The target is a bacterial nuclear transport factor 2 family protein.

Target sequence: MEADDLAAVTALVHSYAELLDGGDLDGVTQLFARAVWRSGGHELRTQEQVRRSYAGVVLYDGVPRTKHVITNVTVEVATDRATAAARSYFTVLQALPDLPLQPIIAGRYHDRFARDAGGWYFSEREIIVDLTGDLSRHYPAGAG

Starting binder: SEERRARLREIAETRSDDLIEFFAERVPDLAPPDELAEFRRLAARVRAARAAGSPSLLDDFEALLRLLRDIQSNVGPSRGNYPGV

Modelled complex:
């Protein structure tokens, strides 16, 4: 039971990277359907707000040509097994025919989770950007 | 460069309204009054160009993107908003 909870929460952390790198922006929106999403002191509280935030992601034949590498993952499940928290580092790599494979941005995710009869789900994600490279080919509205 | 312009044109044509709505909620917290006014002016220009099918759409959209980058650069990475990461 506790090991199953840790595995399930860890899988949610990693599922973001797979959905986004696969170009599944609707899947990303669903992943955070019950979550407050935070970046830079700004909060998104509705699915529509989250969906709109991803409107500026560049897709090349349906995929962003990125790899989100998630590391330094720690997970803590609350004693009552109703909530959990995770912290992790992210590094986003990108390569294009005219862009050598390189890190474009790096930072941290601070995540919270809740559980119901259907399983674990995100209740909160905070994105903390620590390092920037050339973000212009992934999210051209962002400072890079 | 041709691929980059094609991808930006695609965003401008299909997703720029959503991107504008997202930043309309964010820019007032990040930018002084003159940059906020410029954001609103460029956003309106992009919307008008899209609705009209104007050949200026890509140029108008690129100008909007430059302003958004400038606004976020001025507040630093910890306070900028980086959707898509």
């Amino acid at each position: 039971m506790e090991a199953d909870d840790l595995a399930a929460v860890t899988a949610l952390v990693h599922s973001y990277a797979e959905l986004l790198d696969g170009g599944d922006l609707d899947g990303v929106t669903q992943l955070f359907a019950r979550a407050v999403w935070r970046s830079g002191g700004h909060e998104l509280r509705t699915q529509e707000q989250v969906r709109r935030s991803y409107a500026g992601v560049v897709l090349y034949d349906g995929v962003p040509r990125t790899k989100h590498v998630i590391t330094n993952v720690t997970v803590e499940v609350a004693t009552d097994r109703a909530t959990a928290a995770a912290r992790s580092y992210f590094t986003v790599l990108q390569a294009l025919p005219d862009l050598p494979l390189q890190p474009i941005i790096a930072g941290r995710y601070h995540d919270r989770f809740a559980r119901d009869a259907g399983g674990w789900y995100f209740s909160e994600r905070e994105i903390i950007v620590d390092l920037t490279g050339d973000l212009s080919r992934h999210y051209p509205a962002g400072a890079g | 460069s041709e691929e980059r312009r094609a991808r930006l044109r695609e965003i401008a044509e299909t997703r720029s309204d959503d991107l504008i709505e997202f930043f309309a909620e964010r820019v007032p917290d990040l930018a002084p009054p003159d940059e906020l006014a410029e954001f609103r002016r460029l956003a309106a220009r992009v919307r008008a160009a899209r609705a009209a099918g104007s050949p200026s759409l890509l140029d108008d959209f690129e100008a909007l993107l430059r302003l958004l980058r400038d606004i976020q650069s001025n507040v630093g990475p910890s306070r900028g908003n980086y959707p898509g990461v």

Every structure and binding outcome here is predicted by computation, not measured.

We begin with N81V+V85S, in the binder's tail. Asn81 only grazes the target, while Val85 rests against the target's Phe90, Ile105 and Ile127. The predicted grip neither tightens nor loosens, so the starting design remains our parent. Val81 meets the target's Trp37. Ser85 gives up Ile127 but keeps backbone hydrogen bonds to target Tyr16 and Tyr109, which may matter more than the side chain.

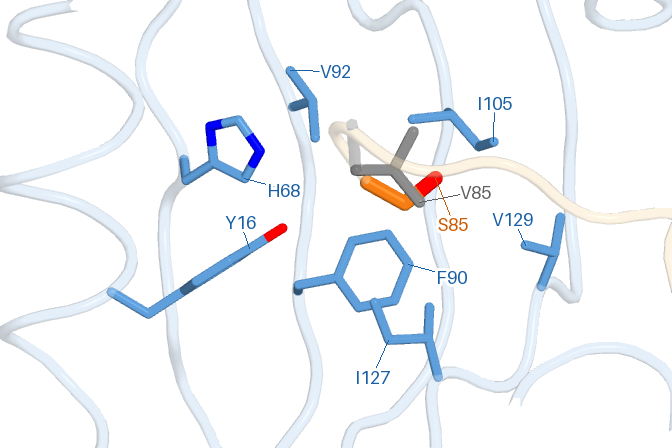
V85S near target Phe90, Ile105 and Ile127, with the old side chain gray, the new one orange and target residues blue. These views use one predicted model apiece and draw its polar contacts as dashes; the description keeps to bonds found in a majority of the models.

Take R15M+S78R. The binder's Arg15, in helix 1, hydrogen-bonds to the backbone of target Ala55 and Val57, while its Ser78 just brushes target Gly40. Predicted binding goes down sharply, and the mutant has no reliable pose. Methionine cannot donate those hydrogen bonds, a plausible cause, though Arg78 may contribute.

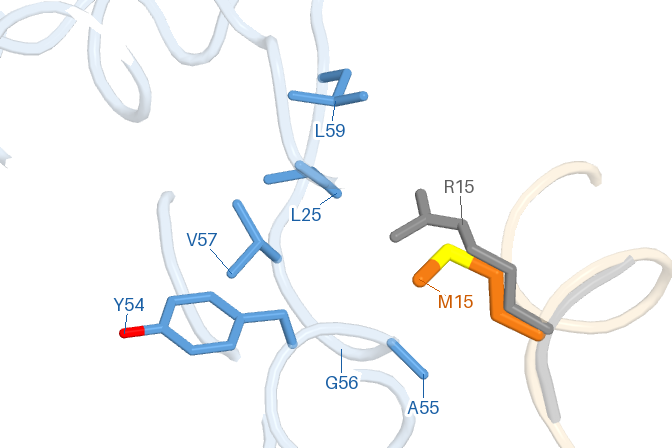
R15M laid onto the parent's pose, beside target Ala55, Gly56 and Val57.

R15E+R69M replaces that same arginine and the binder's Arg69, in helix 3, which hydrogen-bonds to the backbone of target Pro140. This pair gives a predicted affinity that is severely compromised, again without a trustworthy pose. Backbone carbonyls need donors, and neither new side chain supplies one.

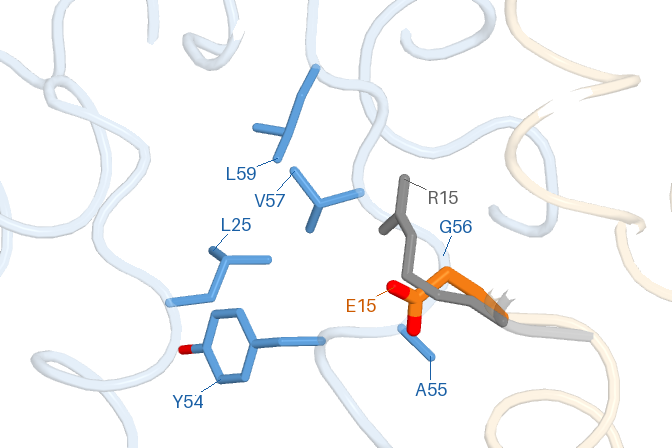
R15E laid onto the parent's pose, near target Ala55 and Val57.

In R7M+R26H, the binder's Arg7 starts against target Val58 and Tyr60, and its Arg26 touches target His42 and bonds to the Gly40 backbone. Following these edits, modelled binding is reduced. Met7 adds the target's Leu59, and His26 trades the Gly40 bond for one to His42. These contacts don't explain the drop.

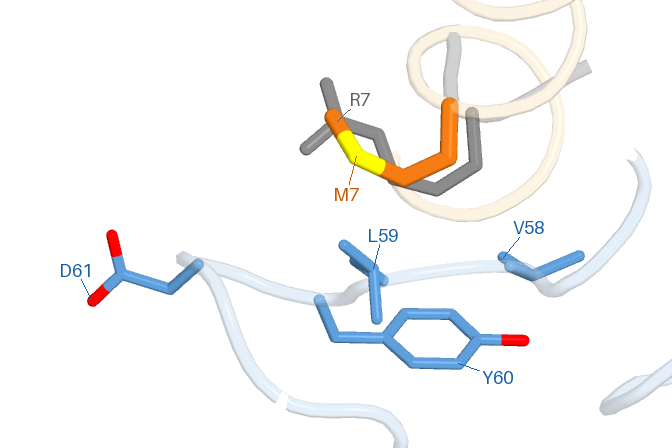
R7M beside target Val58, Leu59 and Tyr60.

L19F+R26V changes Arg26 again, along with the binder's Leu19, which lies at the edge of contact with target Arg52, Ala55 and Gly56. The predicted grip tightens, and this mutant becomes the parent. Phe19 spans the target's Gly56 and Ala141, perhaps filling space those small residues leave open. Val26 stays against target His42, which gains a hydrogen bond from binder Asp29. We can't divide the credit between the edits.

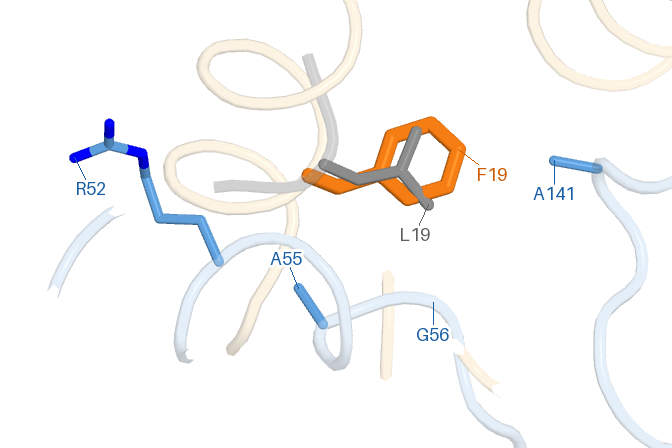
L19F among target Arg52, Ala55, Gly56 and Ala141.

Next is F23K+L65A. The binder's Phe23 covers target Tyr139 and Ala141, and its Leu65 covers Pro140 and Ala141. Computed binding goes down. Lys23 scarcely reaches the target, Ala65 keeps only Ala141, and binder Leu68 loses its contact too. This patch probably needs more nonpolar cover than the mutant offers.

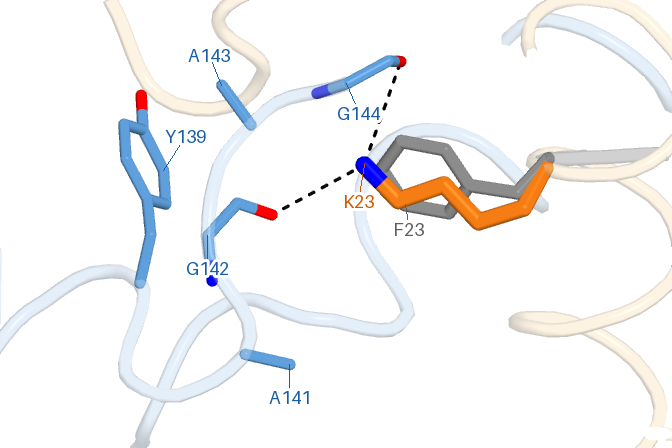
F23K near target Tyr139, Ala141 and Gly142.

F19I+F23W alters both binder phenylalanines that touch target Ala141. The expected affinity is conserved, and the parent stays. Ile19 lies on the target's Ala55 and Gly56, while Trp23 retains Tyr139 and Ala141. There seems to be some freedom in which hydrophobic shapes fill this space.

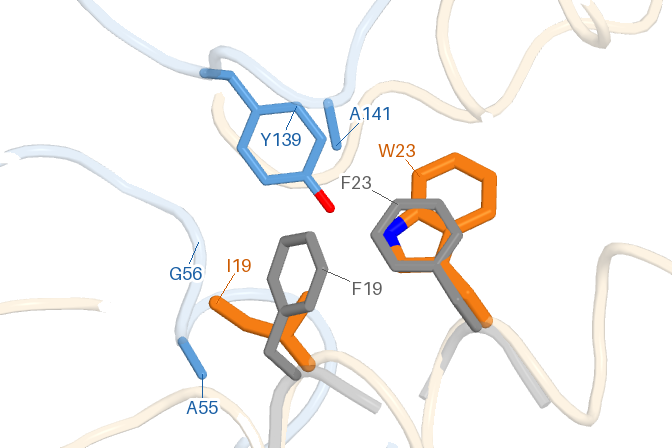
F19I+F23W with target Ala55, Gly56, Tyr139 and Ala141.

Consider L8R+E25R. The binder's Leu8 leans on target Pro140, and its Glu25 hydrogen-bonds to target Gln49. Following these edits, predicted binding is greatly reduced, and no dependable pose emerges. One possibility is that the added positive charge is unwelcome on a surface already carrying the target's Arg51, Arg52 and Arg137.

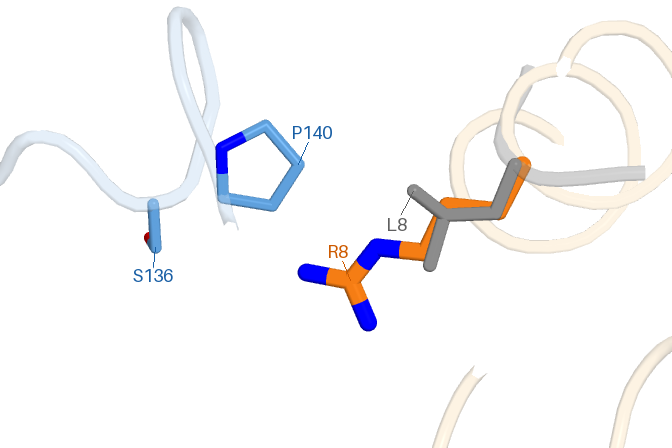
L8R laid onto the parent's pose, near target Ser136 and Pro140.

L65F+L68F enlarges two leucines in the binder's helix 3, both touching target Ala141, with Leu65 also on Pro140. The modelled grip loosens dramatically. The rings keep those partners, but binder Arg69 loses its bond to Pro140, and binder Phe23 leaves target Tyr139. The extra bulk may push its neighbours out of position.

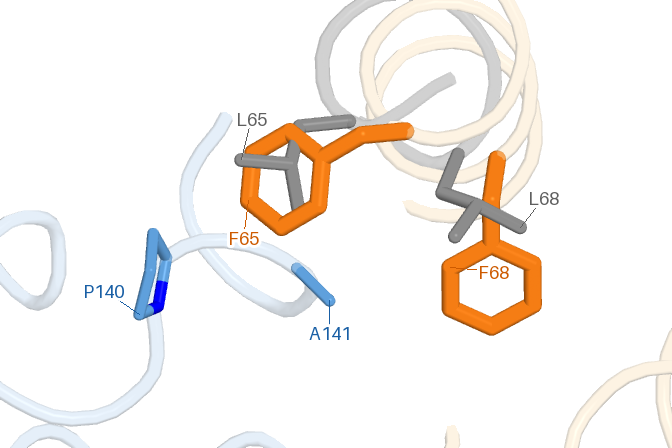
L65F+L68F beside target Pro140 and Ala141.

N81V+V85A returns to the binder's tail, where Asn81 makes only glancing contact and Val85 touches target Phe90 and Ile105 and bonds through its backbone to Tyr109. Predicted binding goes up, and we carry both edits into a new parent. Val81 settles against target Trp37 and Ser39, Ala85 recovers the backbone bond to target Tyr16 that the outgoing parent lacked, and binder Gly80 bonds to target Gly40. The tail may simply sit better. The earlier N81V+V85S had a different parent, so it doesn't isolate the alanine's effect.

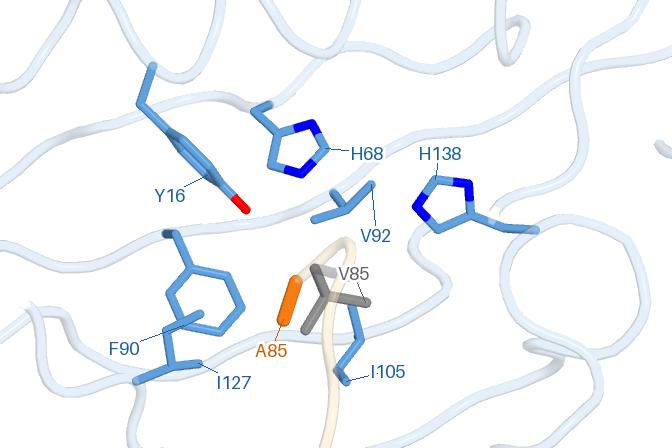
V85A among target Tyr16, Phe90 and Ile105.

Now Q72N+A85T. The binder's Gln72 bonds to the target's Ala141 backbone and touches Ala143, while Ala85 sits by target Phe90 and Ile105. The computed affinity is compromised. Thr85 keeps the same contacts and Asn72 keeps its bond, but the Ala143 contact goes, as do the bonds from binder Gly80 and Tyr82 to target Gly40 and Ala143. Either edit could be unsettling the tail.

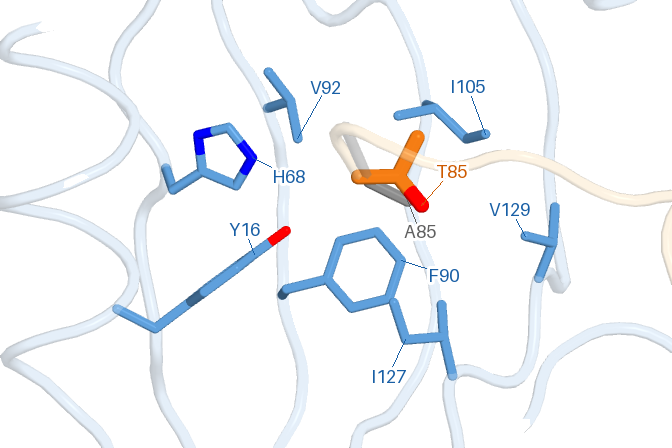
A85T among target Tyr16, Phe90 and Ile105.

In I11V+E21Y, the binder's Ile11 starts against target Val58, and its Glu21 forms a salt bridge with target Arg52. Following these edits, predicted binding is essentially unaltered, and we keep the parent. Val11 no longer reaches Val58, and Tyr21 lies against Arg52 without the charge pairing. Neither original interaction looks indispensable.

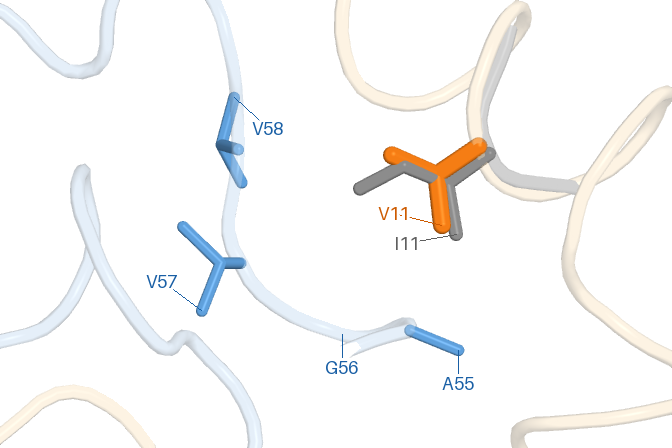
I11V near target Ala55, Val57 and Val58.

R15Y+V81F replaces the binder's Arg15, bonded to target Ala55 and Val57, and its Val81, resting on target Trp37 and Ser39. The predicted grip loosens greatly. Phe81 adds the target's His42, Leu44 and Ser53, but Tyr15 only touches Ala55, without the hydrogen bonds. Their loss is a likely cause, although the ring at 81 may also crowd the tail.

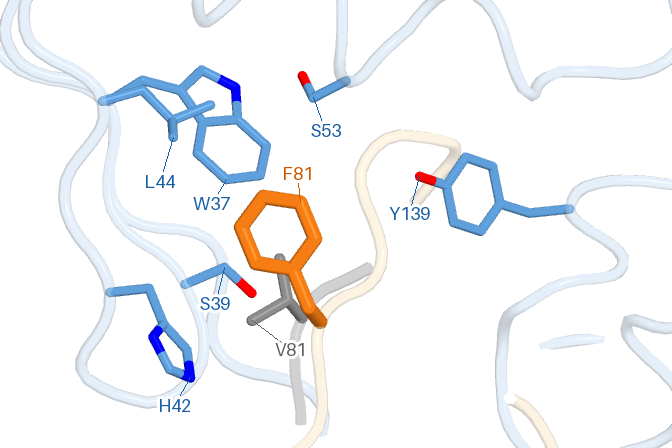
V81F among target Trp37, Ser39, His42, Leu44 and Ser53.

R4W+R15W pairs another Arg15 edit with one at the binder's Arg4, which sits close to the like-charged target Arg137. Modelled binding goes down. Trp4 removes that charge pairing and spreads over target Val58, Tyr60, Ser136, Arg137 and Pro140, while Trp15 hardly makes contact. The broader packing apparently cannot make up for the lost backbone bonds.

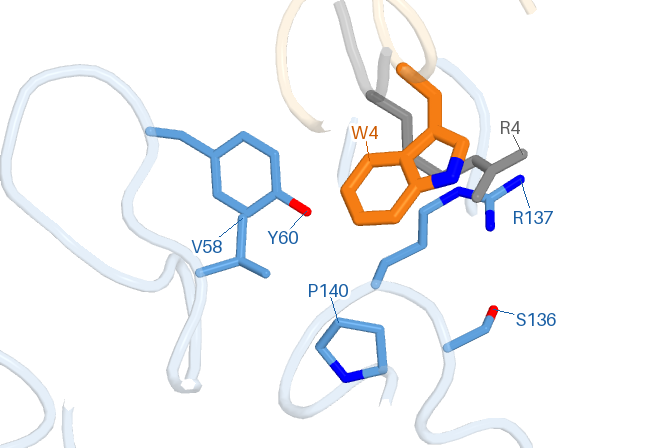
R4W beside target Val58, Tyr60, Arg137 and Pro140.

R15W+R69M changes the binder arginines that hold the target's backbone at Ala55, Val57 and Pro140. The expected affinity is compromised. Trp15 again only skims the surface, and Met69 moves from target Pro140 and Ala141 to Ala143. Losing the hydrogen bonds at both sites probably accounts for this.

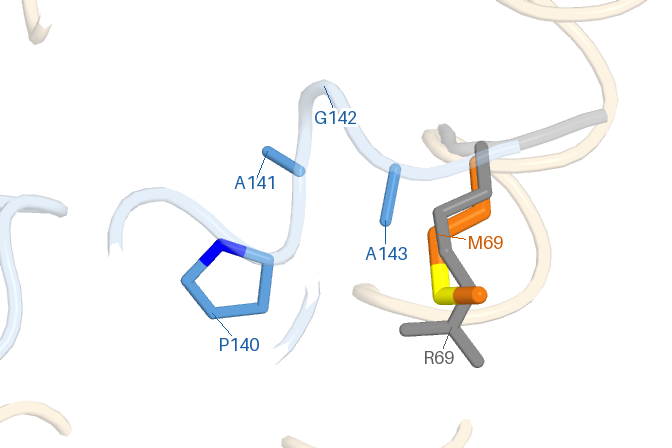
R69M near target Pro140, Ala141 and Ala143.

Then we have Y82F+A85D. The binder's Tyr82 lies against target Ile105, Val129, Leu135 and Gly142 and hydrogen-bonds to the Ala143 backbone, while Ala85 touches target Phe90 and Ile105. Following these edits, predicted binding is reduced. Phe82, lacking the hydroxyl, loses that bond and the Gly142 contact. Asp85 keeps its backbone bonds but puts a charge against nonpolar residues. Either change could be costly.

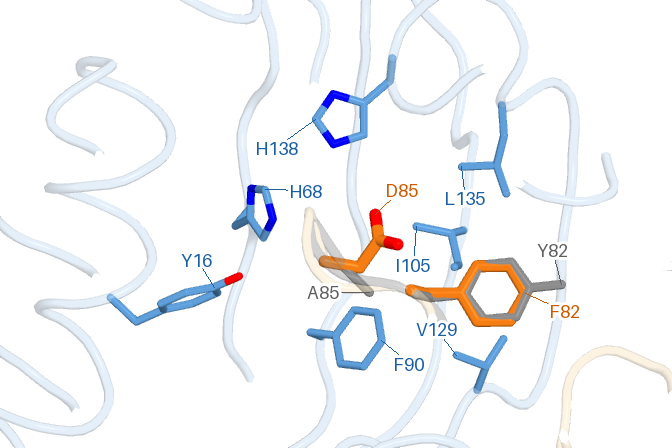
Y82F+A85D among target Tyr16, Phe90, Ile105, Val129 and Leu135.

The best design overall carries L19F+R26V+N81V+V85A. It is predicted to bind far better than the start, with a confidently modelled interface.

Final binder: SEERRARLREIAETRSDDFIEFFAEVVPDLAPPDELAEFRRLAARVRAARAAGSPSLLDDFEALLRLLRDIQSNVGPSRGVYPGA

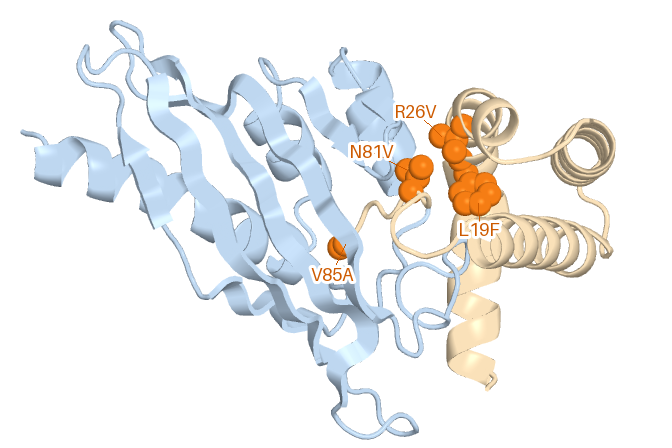
The final complex, with the target pale blue, the binder pale orange and side chains that differ from the start as orange spheres.

So what does this target want? In helix 1, the predictions favor arginine at binder position 15, donating hydrogen bonds to the target's Ala55 and Val57 backbone. Every mutant replacing it fares worse, though each carries a second edit. They favor sizeable hydrophobic residues at binder positions 19 and 23, over target Gly56, Tyr139 and Ala141, with valine at 26 accompanying Phe19. Binder Asp18 and Phe22 also meet target Arg52, but are untested, while positions 11 and 21 look more forgiving.

In the binder's helix 3, they favor leucines at 65 and 68 against the target's Pro140 and Ala141, with Arg69 and Gln72 bonding to the backbone there. In its tail, they favor valine at 81 on target Trp37, tyrosine at 82, and a small, uncharged residue at 85 whose backbone reaches target Tyr16 and Tyr109.

Judging from paired edits, the predictions argue against stripping away those hydrogen-bond donors, putting rings at both 65 and 68, or placing charges on the nonpolar contacts at binder positions 8, 23 and 85.